# Side-chain substitutions in a nanobody against an XRE family regulator

A site that combines charged helical surface with loops poses a mixed chemical problem: a binder must cover nonpolar side chains while compensating the polar groups it takes out of water. Here the site belongs to an XRE family transcriptional regulator from Enterobacterales, and the binder is a 120-residue nanobody (VHH).

Target sequence, possibly a single domain of the protein: MSISQGDKLALIRDSERLTKQQLVDLVGLNYTTYHGYERDKSRMTLDSAIKIFGHPRFHKYQDWFMYDRTDPSRGQIAPALAHNGPEKTQSDHSEKQTG

Starting nanobody: EVQLLESGGGEVQPGGSLRLSCAASGFTFSSYAMSWYRQAPGKQREWVSVIVVSGRTLYAESVKGRFTISRDNAKNTLYLQMSSLRAEDTAVYYCARQTGLLGPSGVDSWGQGTLVTVKP

Predicted complex (target, then binder):
Amino acid sequence: MSISQGDKLALIRDSERLTKQQLVDLVGLNYTTYHGYERDKSRMTLDSAIKIFGHPRFHKYQDWFMYDRTDPSRGQIAPALAHNGPEKTQSDHSEKQTG
Amino acid sequence: EVQLLESGGGEVQPGGSLRLSCAASGFTFSSYAMSWYRQAPGKQREWVSVIVVSGRTLYAESVKGRFTISRDNAKNTLYLQMSSLRAEDTAVYYCARQTGLLGPSGVDSWGQGTLVTVKP
């Protein structure tokens, strides 16, 4: 299975419920530079990877991003793809609450 | 009980198109990422595409530009529009509720599958 670096970054950011601006503020990147990474317009530099995956909030995705691997015993996981696993209410609650 | 019911499979010539549908019930459809997988004879089931809750779509490299995943949350239906079909696309296609890792181990519910045959 093969997904691009940009797609992986977008999944990580979606899992953390962050906007692009919030992510770049957390890790100290330029917005336009990061936007280019998500769109696969440029390859991520080592310096940028260190800023993202060295941050405590994103370190847990490092092995998945780099190697497509997880190691739960070391706290290395893949980004979640769902809001909530178990079925909850079928109410028409606002989707705007999801980031 | 989660139910996923695929339809739309059949035989098609190379270069042809098919649209697969997956009717979902028994859960809040809009709250889950949904995927398509496929399994060719003698091969492992492989991921094809996912649509996550935010609406972002991702595709396996082998189908990018030819397949389009979409969903209609009002109808609880997942779709896969397949175009420019090739013999290598011949497989049983599965609708899946994706709750964990991208890949089969992250799927908690599977449909029955629908066969797509692209003639050589």

Numbering is sequential along each chain and follows no antibody scheme. All structures and effects come from computational prediction, and none has been confirmed by experiment. Each design makes substitutions in the running best, which is initially the starting nanobody, and is compared with it.

## 1. p.Arg56Tyr

Binder Arg56, in CDR2, lies against target Ala10 and forms a salt bridge with target Asp14, but also sits near the positive charge of target Arg13. In the p.Arg56Tyr variant, predicted recognition of the target is greatly improved, and this design becomes the running best.

Tyr56 hydrogen-bonds to target Asp7 and rests against both it and Ala10. The binder shifts, so that its Ser31 makes a backbone hydrogen bond with target His83 and its Tyr32 reaches target Ala82 and Asn84. Some contacts go, including the salt bridge from binder Lys64 to target Asp7. Relief of charge repulsion and the new seating probably outweigh the lost ion pairs.

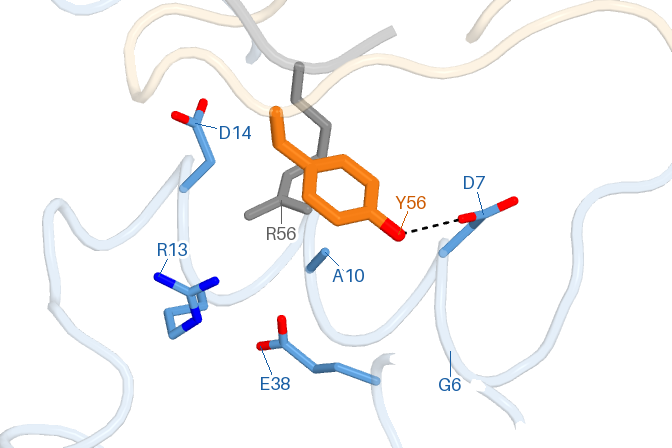
The p.Arg56Tyr site, with the old side chain in gray, the new one in orange, and target residues including Asp7, Ala10, Arg13 and Asp14 in blue. Only one of the repeated predictions is pictured each time, with dashes for its possible hydrogen bonds; the text follows the consensus of the predictions, so the two can differ.

## 2. p.Tyr32Phe/p.Gly100Tyr/p.Gly103His

In CDR1, Tyr32 touches target Ala82 and hydrogen-bonds to target Asn84. In CDR3, Gly100 and Gly103 only graze target Leu81 and Met1, respectively. Computed for these substitutions: tighter binding to the target. All three are carried forward.

Tyr100 lies against target Ala78 and Pro79 and hydrogen-bonds to the Ala78 backbone. Phe32 contacts target Ala82 and Asn84, while His103 finds no steady partner. Added coverage of the target loop is a plausible cause, although this design cannot separate the three contributions.

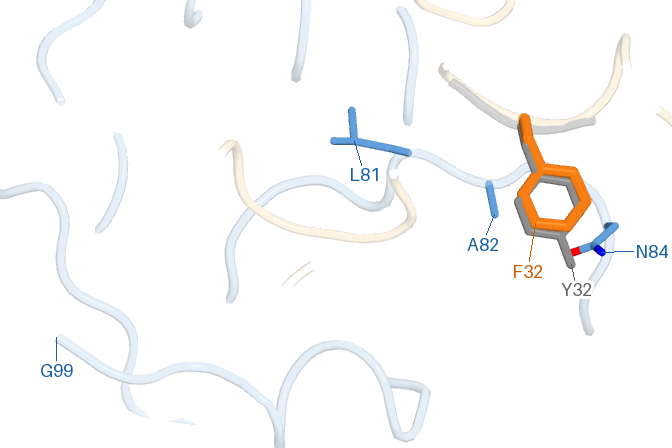
The p.Tyr32Phe substitution beside target Leu81, Ala82 and Asn84.

## 3. p.Leu58Gln

Leu58, in CDR2, sits against target Ile3, Asp7 and Leu11. If the binder undergoes p.Leu58Gln, its complex with the target is expected to form far less readily. Design 2 remains the running best.

The variant cannot be placed reliably, so its contacts are unknown. A polar amide is probably a poor partner for the hydrocarbon side chains of target Ile3 and Leu11, which cannot replace its hydrogen bonds to water.

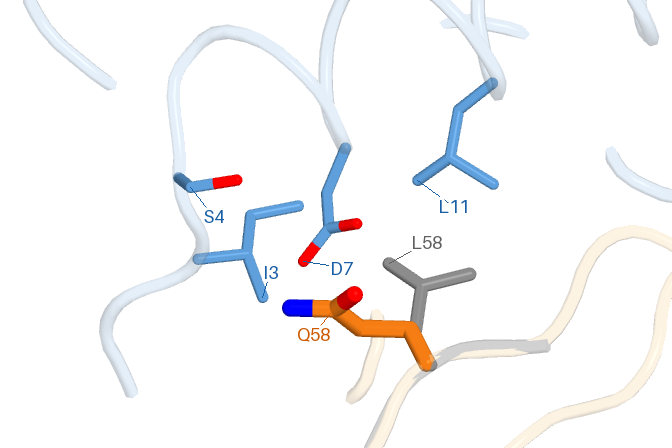
The p.Leu58Gln variant laid onto the earlier design's pose, near target Ile3, Asp7 and Leu11.

## 4. p.Tyr56Arg/p.Tyr100Gly/p.Leu102Phe

Binder Tyr56 hydrogen-bonds to target Asp7, Tyr100 covers target Ala78 and Pro79, and Leu102 of CDR3 touches target Met1 and Ile3. With these substitutions, the modelled binder appears to bind the target much less tightly, and none is kept.

Arg56 touches target Ala10 without recovering its salt bridge, and Gly100 only brushes target Leu81. Phe102 extends its reach to target Leu11 and Leu81, but the binder moves, and its Val52 contact and Ser54 backbone bond with target Asp14 disappear. Removing both tyrosines may explain the decline, though the larger Phe102 could contribute.

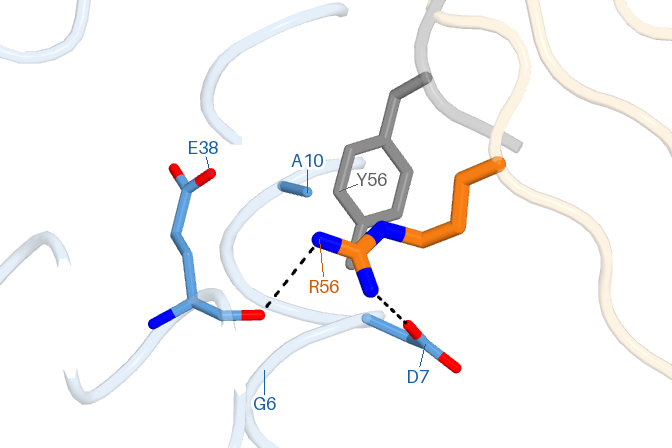
The p.Tyr56Arg substitution with target Gly6, Asp7, Ala10 and Glu38.

## 5. p.Val52Thr/p.Tyr100Val/p.Leu101Trp

Val52 of CDR2 rests against target Asp14. In CDR3, Tyr100 engages target Ala78 and Pro79, while Leu101 lightly touches target Trp64, Ala78 and Leu81. In this variant, predicted recognition of the target is far poorer than in the running best.

No dependable arrangement of the complex emerges. Valine lacks the reach and hydroxyl of tyrosine, threonine adds polarity, and tryptophan adds bulk; any of these could be responsible.

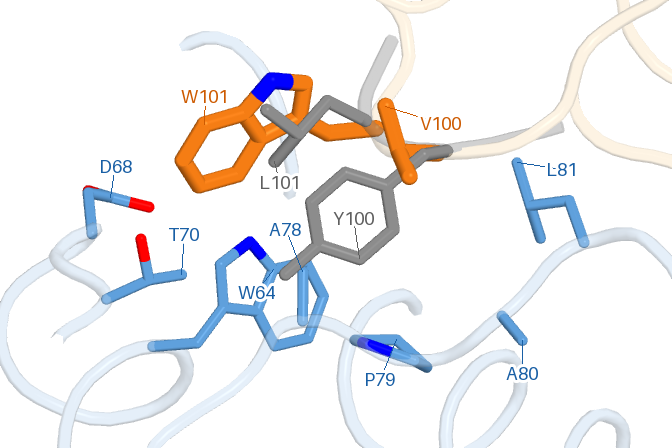
The p.Tyr100Val/p.Leu101Trp substitutions near target Trp64, Ala78, Pro79 and Leu81.

## 6. p.Ser54Arg

Ser54, in CDR2, hydrogen-bonds to target Asp14 through both its backbone and its hydroxyl. The computed result for p.Ser54Arg is weaker binding to the target, so serine stays.

Arg54 keeps the backbone bond, lies along target Asp14 and Arg17, and hydrogen-bonds to the Arg17 backbone. These additions apparently do not repay the loss of the hydroxyl bond to the carboxylate. Confining a long, positive side chain beside another arginine may also be costly.

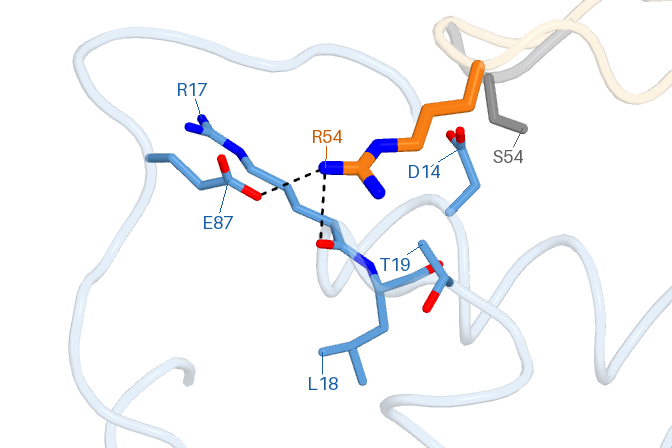
The p.Ser54Arg substitution beside target Asp14, Arg17 and Leu18.

## 7. p.Gln98Thr

Gln98, near the start of CDR3, leans on target Leu81. If the binder undergoes p.Gln98Thr, the complex is predicted to form much less readily, and the substitution is dropped.

Thr98 still touches target Leu81, so the contacts do not explain the large effect. A shorter, β-branched residue might change how CDR3 is supported, but that is conjecture.

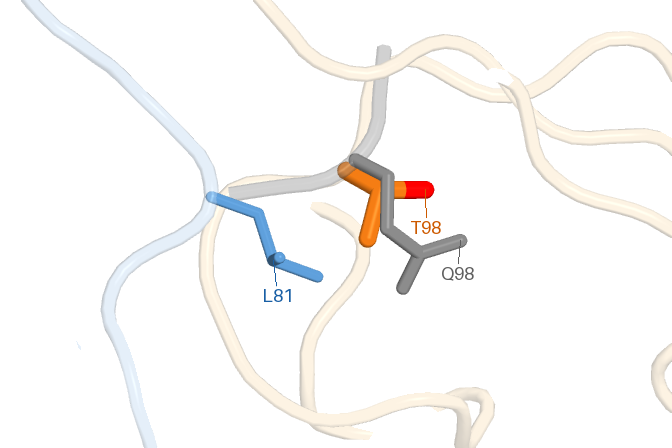
The p.Gln98Thr substitution next to target Leu81.

## 8. p.Phe32Tyr/p.Thr99Leu/p.Tyr100Gly

Binder Phe32 contacts target Ala82 and Asn84. Thr99 of CDR3 pairs its backbone with that of target Leu81 and touches target Ala82, while Tyr100 covers target Ala78 and Pro79. With these substitutions, the binder appears in the prediction to bind far less tightly, and the running best is unchanged.

The binder shifts position. Leu99 retains the backbone bond but leaves target Ala82, Tyr32 keeps only its contact with that alanine, and Gly100 scarcely reaches the target. A looser fit along this target loop is the likely reason, with no single substitution isolated.

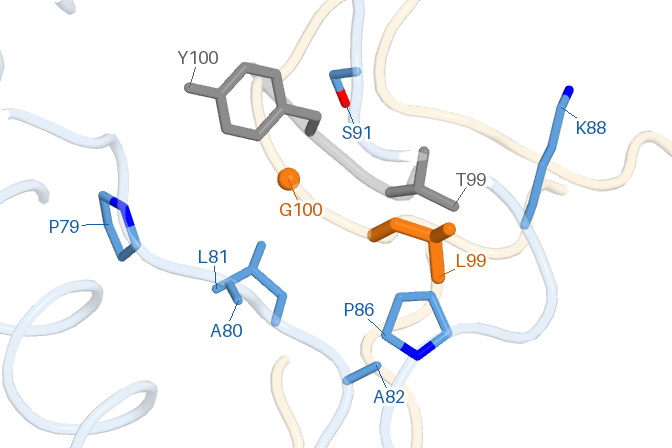
The p.Thr99Leu/p.Tyr100Gly substitutions along target Pro79, Ala80, Leu81 and Ala82.

## 9. p.Phe32Tyr/p.Val52Ala/p.Tyr100Gly

Binder Phe32 meets target Ala82 and Asn84, Val52 meets target Asp14, and Tyr100 meets target Ala78 and Pro79. In this variant, computed recognition is much poorer than in the running best, which is still design 2.

The binder's position is too uncertain to assign contacts. Trimming positions 52 and 100 together may withdraw support from the target's helix and loop at once.

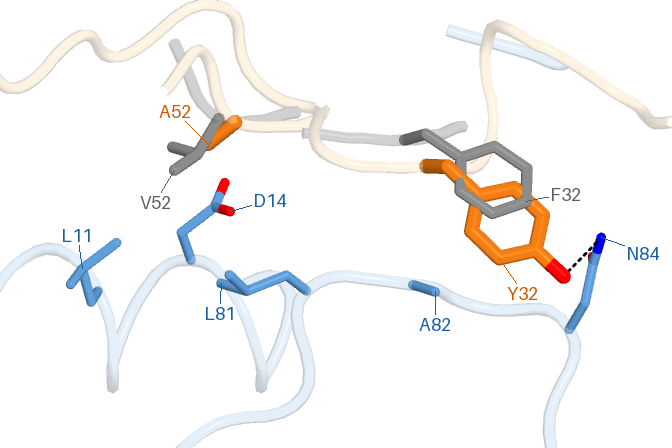
The p.Phe32Tyr/p.Val52Ala substitutions with target Asp14, Leu81, Ala82 and Asn84.

## 10. p.Val52Ser/p.Tyr56Phe/p.Ser105Gln

Binder Val52 touches target Asp14, and Tyr56 bonds to target Asp7 while resting on target Ala10. Ser105 of CDR3 has no consistent contact. Computed for this combination: much weaker binding to the target. It is not retained.

Phe56, lacking a hydroxyl, loses target Asp7 and lies against target Ala10 and Leu11. Ser52 hardly reaches target Asp14, the backbone bond from binder Ser54 to that residue is lost, and Gln105 remains unengaged. Poorer anchoring at both aspartates probably accounts for the result.

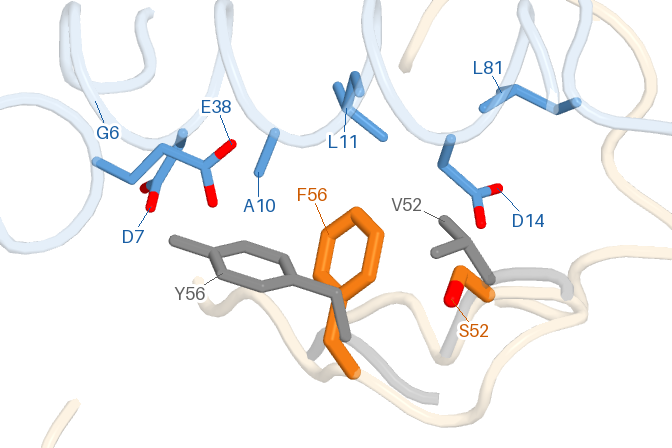
The p.Val52Ser/p.Tyr56Phe substitutions facing target Asp7, Ala10, Leu11 and Asp14.

## 11. p.Val53His

Val53, in CDR2, sits against target His83. If the binder undergoes p.Val53His, the complex is expected to form less readily, so valine is kept.

His53 preserves that contact and adds a hydrogen bond to target His83, so the contacts alone do not explain the decline. The new bond may be worth less than the cost of taking a polar ring out of water.

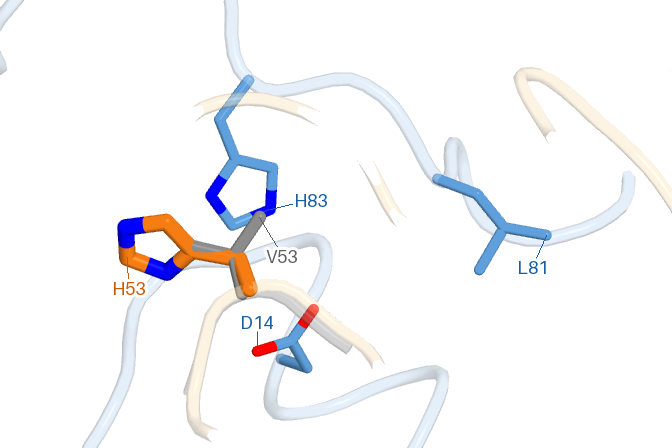
The p.Val53His substitution near target Asp14, Leu81 and His83.

## 12. p.Tyr56Trp/p.Tyr100Glu/p.Ser105Ala

Binder Tyr56 and Tyr100 hydrogen-bond to target Asp7 and the target Ala78 backbone, respectively, while Ser105 has no regular partner. With these substitutions, the modelled binder appears to hold the target far less tightly, and they are set aside.

Trp56 still bonds to target Asp7 and touches target Ala10 and Glu38. Glu100 gives up target Ala78 and Pro79 and only grazes Leu81, and Ala105 makes no lasting contact. The lost loop coverage is a plausible cause, but a penalty from the bulkier Trp56 cannot be excluded.

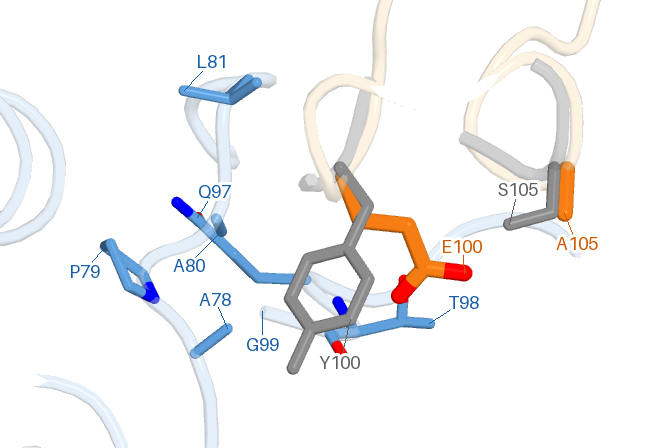
The p.Tyr100Glu/p.Ser105Ala substitutions with target Ala78, Pro79, Leu81 and Gln97.

## 13. p.Phe32Tyr

Phe32 of CDR1 lies against target Ala82 and Asn84. In the p.Phe32Tyr variant, predicted recognition is about equal to that of the running best, which keeps phenylalanine.

Tyr32 retains the contact with target Ala82, suggesting that either ring serves and the hydroxyl matters little. The losses in designs 8 and 9 therefore probably arise from their other substitutions.

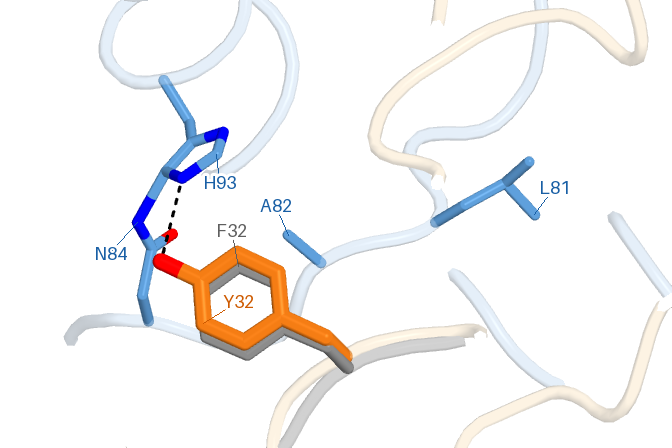
The p.Phe32Tyr substitution beside target Leu81, Ala82 and Asn84.

## 14. p.Tyr56Phe/p.Gln98Phe/p.Ser105Gln

Binder Tyr56 engages target Asp7 and Ala10, Gln98 touches target Leu81, and Ser105 lacks a stable contact. The computation gives much weaker binding to the target, and design 2 stands.

The prediction yields no trustworthy placement. As in design 10, position 56 loses its hydroxyl, but a rigid ring at position 98 could also crowd the interface, and the effects cannot be separated.

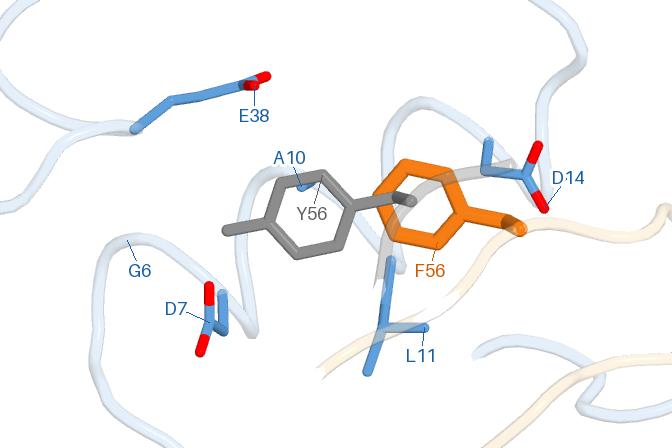
The p.Tyr56Phe substitution with target Asp7, Ala10, Leu11 and Asp14.

## 15. p.Leu58Ile

Leu58 of CDR2 covers target Ile3, Asp7 and Leu11. If the binder undergoes p.Leu58Ile, the complex is predicted to form more readily, and this design becomes the running best.

Ile58 touches the same target residues, so no new partner explains the gain. Moving the branch closer to the backbone may improve the fit while preserving the nonpolar character that glutamine lacks in design 3.

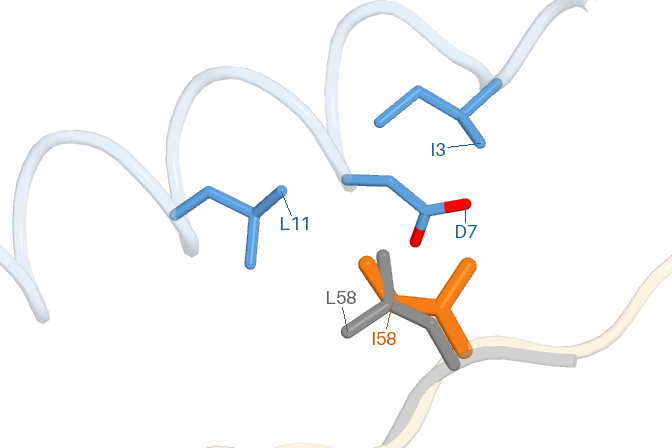
The p.Leu58Ile substitution against target Ile3, Asp7 and Leu11.

## 16. p.Ala33Trp

Ala33, in CDR1, rests on target Leu81, and their backbones are hydrogen-bonded. With p.Ala33Trp, the modelled binder appears to bind much less tightly than design 15, so alanine stays.

No reliable binding geometry is obtained. Where the backbones approach so closely, there is probably too little room for an indole ring.

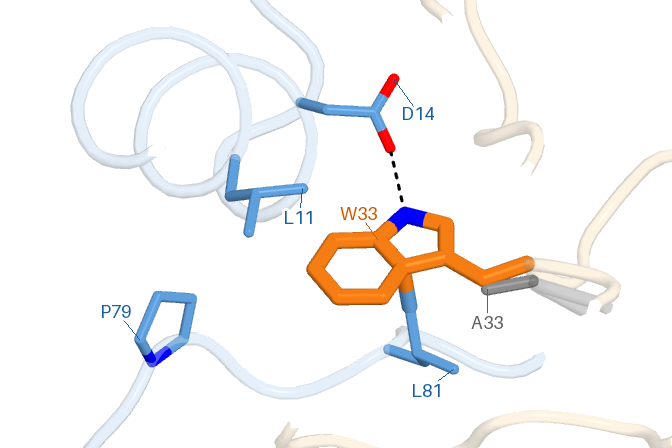
The p.Ala33Trp substitution among target Leu11, Asp14, Pro79 and Leu81.

## 17. p.Tyr100Gly

Tyr100 of CDR3 lies over target Ala78 and Pro79 and bonds to the Ala78 backbone. In the p.Tyr100Gly variant, predicted recognition is poorer than in the running best, and tyrosine is retained.

Gly100 only skims target Pro79 and Leu81, and binder Gln98 loses its contact with that leucine. This isolated substitution supports a contribution from Tyr100 to the gain in design 2, probably through its own contacts and perhaps by making CDR3 less flexible.

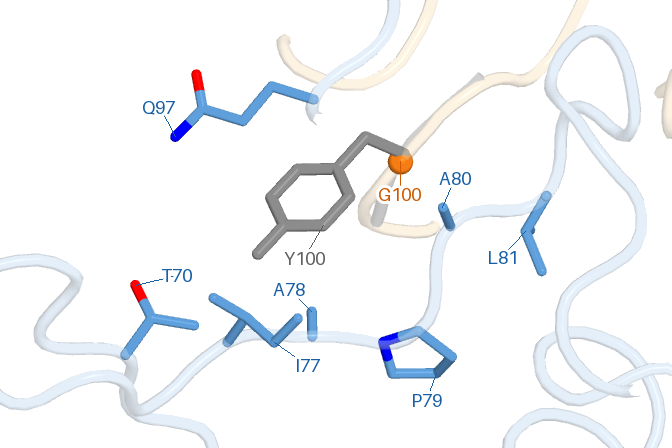
The p.Tyr100Gly substitution near target Ala78, Pro79 and Leu81.

## The overall best design

Design 15 ranks highest, with predicted binding far better than that of the starting nanobody. It carries p.Tyr32Phe/p.Arg56Tyr/p.Leu58Ile/p.Gly100Tyr/p.Gly103His.

Its sequence: EVQLLESGGGEVQPGGSLRLSCAASGFTFSSFAMSWYRQAPGKQREWVSVIVVSGYTIYAESVKGRFTISRDNAKNTLYLQMSSLRAEDTAVYYCARQTYLLHPSGVDSWGQGTLVTVKP

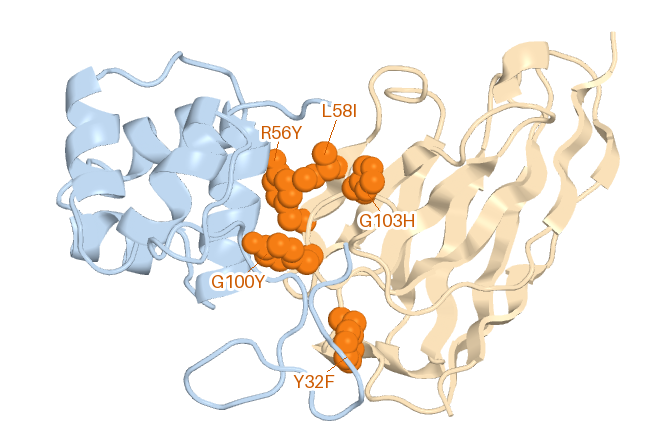
The whole final complex, with the target in pale blue, the binder in pale orange, and side chains that differ from the start as orange spheres.

## What this target wants from a binder

Along the target helix, the predictions favor uncharged hydrogen-bond donors in CDR2: Tyr56 for target Asp7 and Ser54 for target Asp14. Nearby they favor branched nonpolar side chains, with Ile58 over target Ile3 and Leu11, and Val53 against target His83. Binder Val52 also contacts the helix, although it is varied only in combination.

Along the target loop from Ala78 to His83, the modelled interface rests on backbone hydrogen bonds from binder Ser31, Ala33 and Thr99. The favored binder side chains there are a small alanine at 33, glutamine at 98, tyrosine at 100, and either phenylalanine or tyrosine at 32. Binder His103 has no demonstrated role.

The predictions disfavor arginine at binder positions 54 and 56 despite the nearby aspartates, as well as glutamine at 58, histidine at 53, tryptophan at 33, threonine at 98 and glycine at 100. Overall, they appear to reward side chains that fit the local shape and polarity more than those that simply add a salt bridge or hydrogen bond.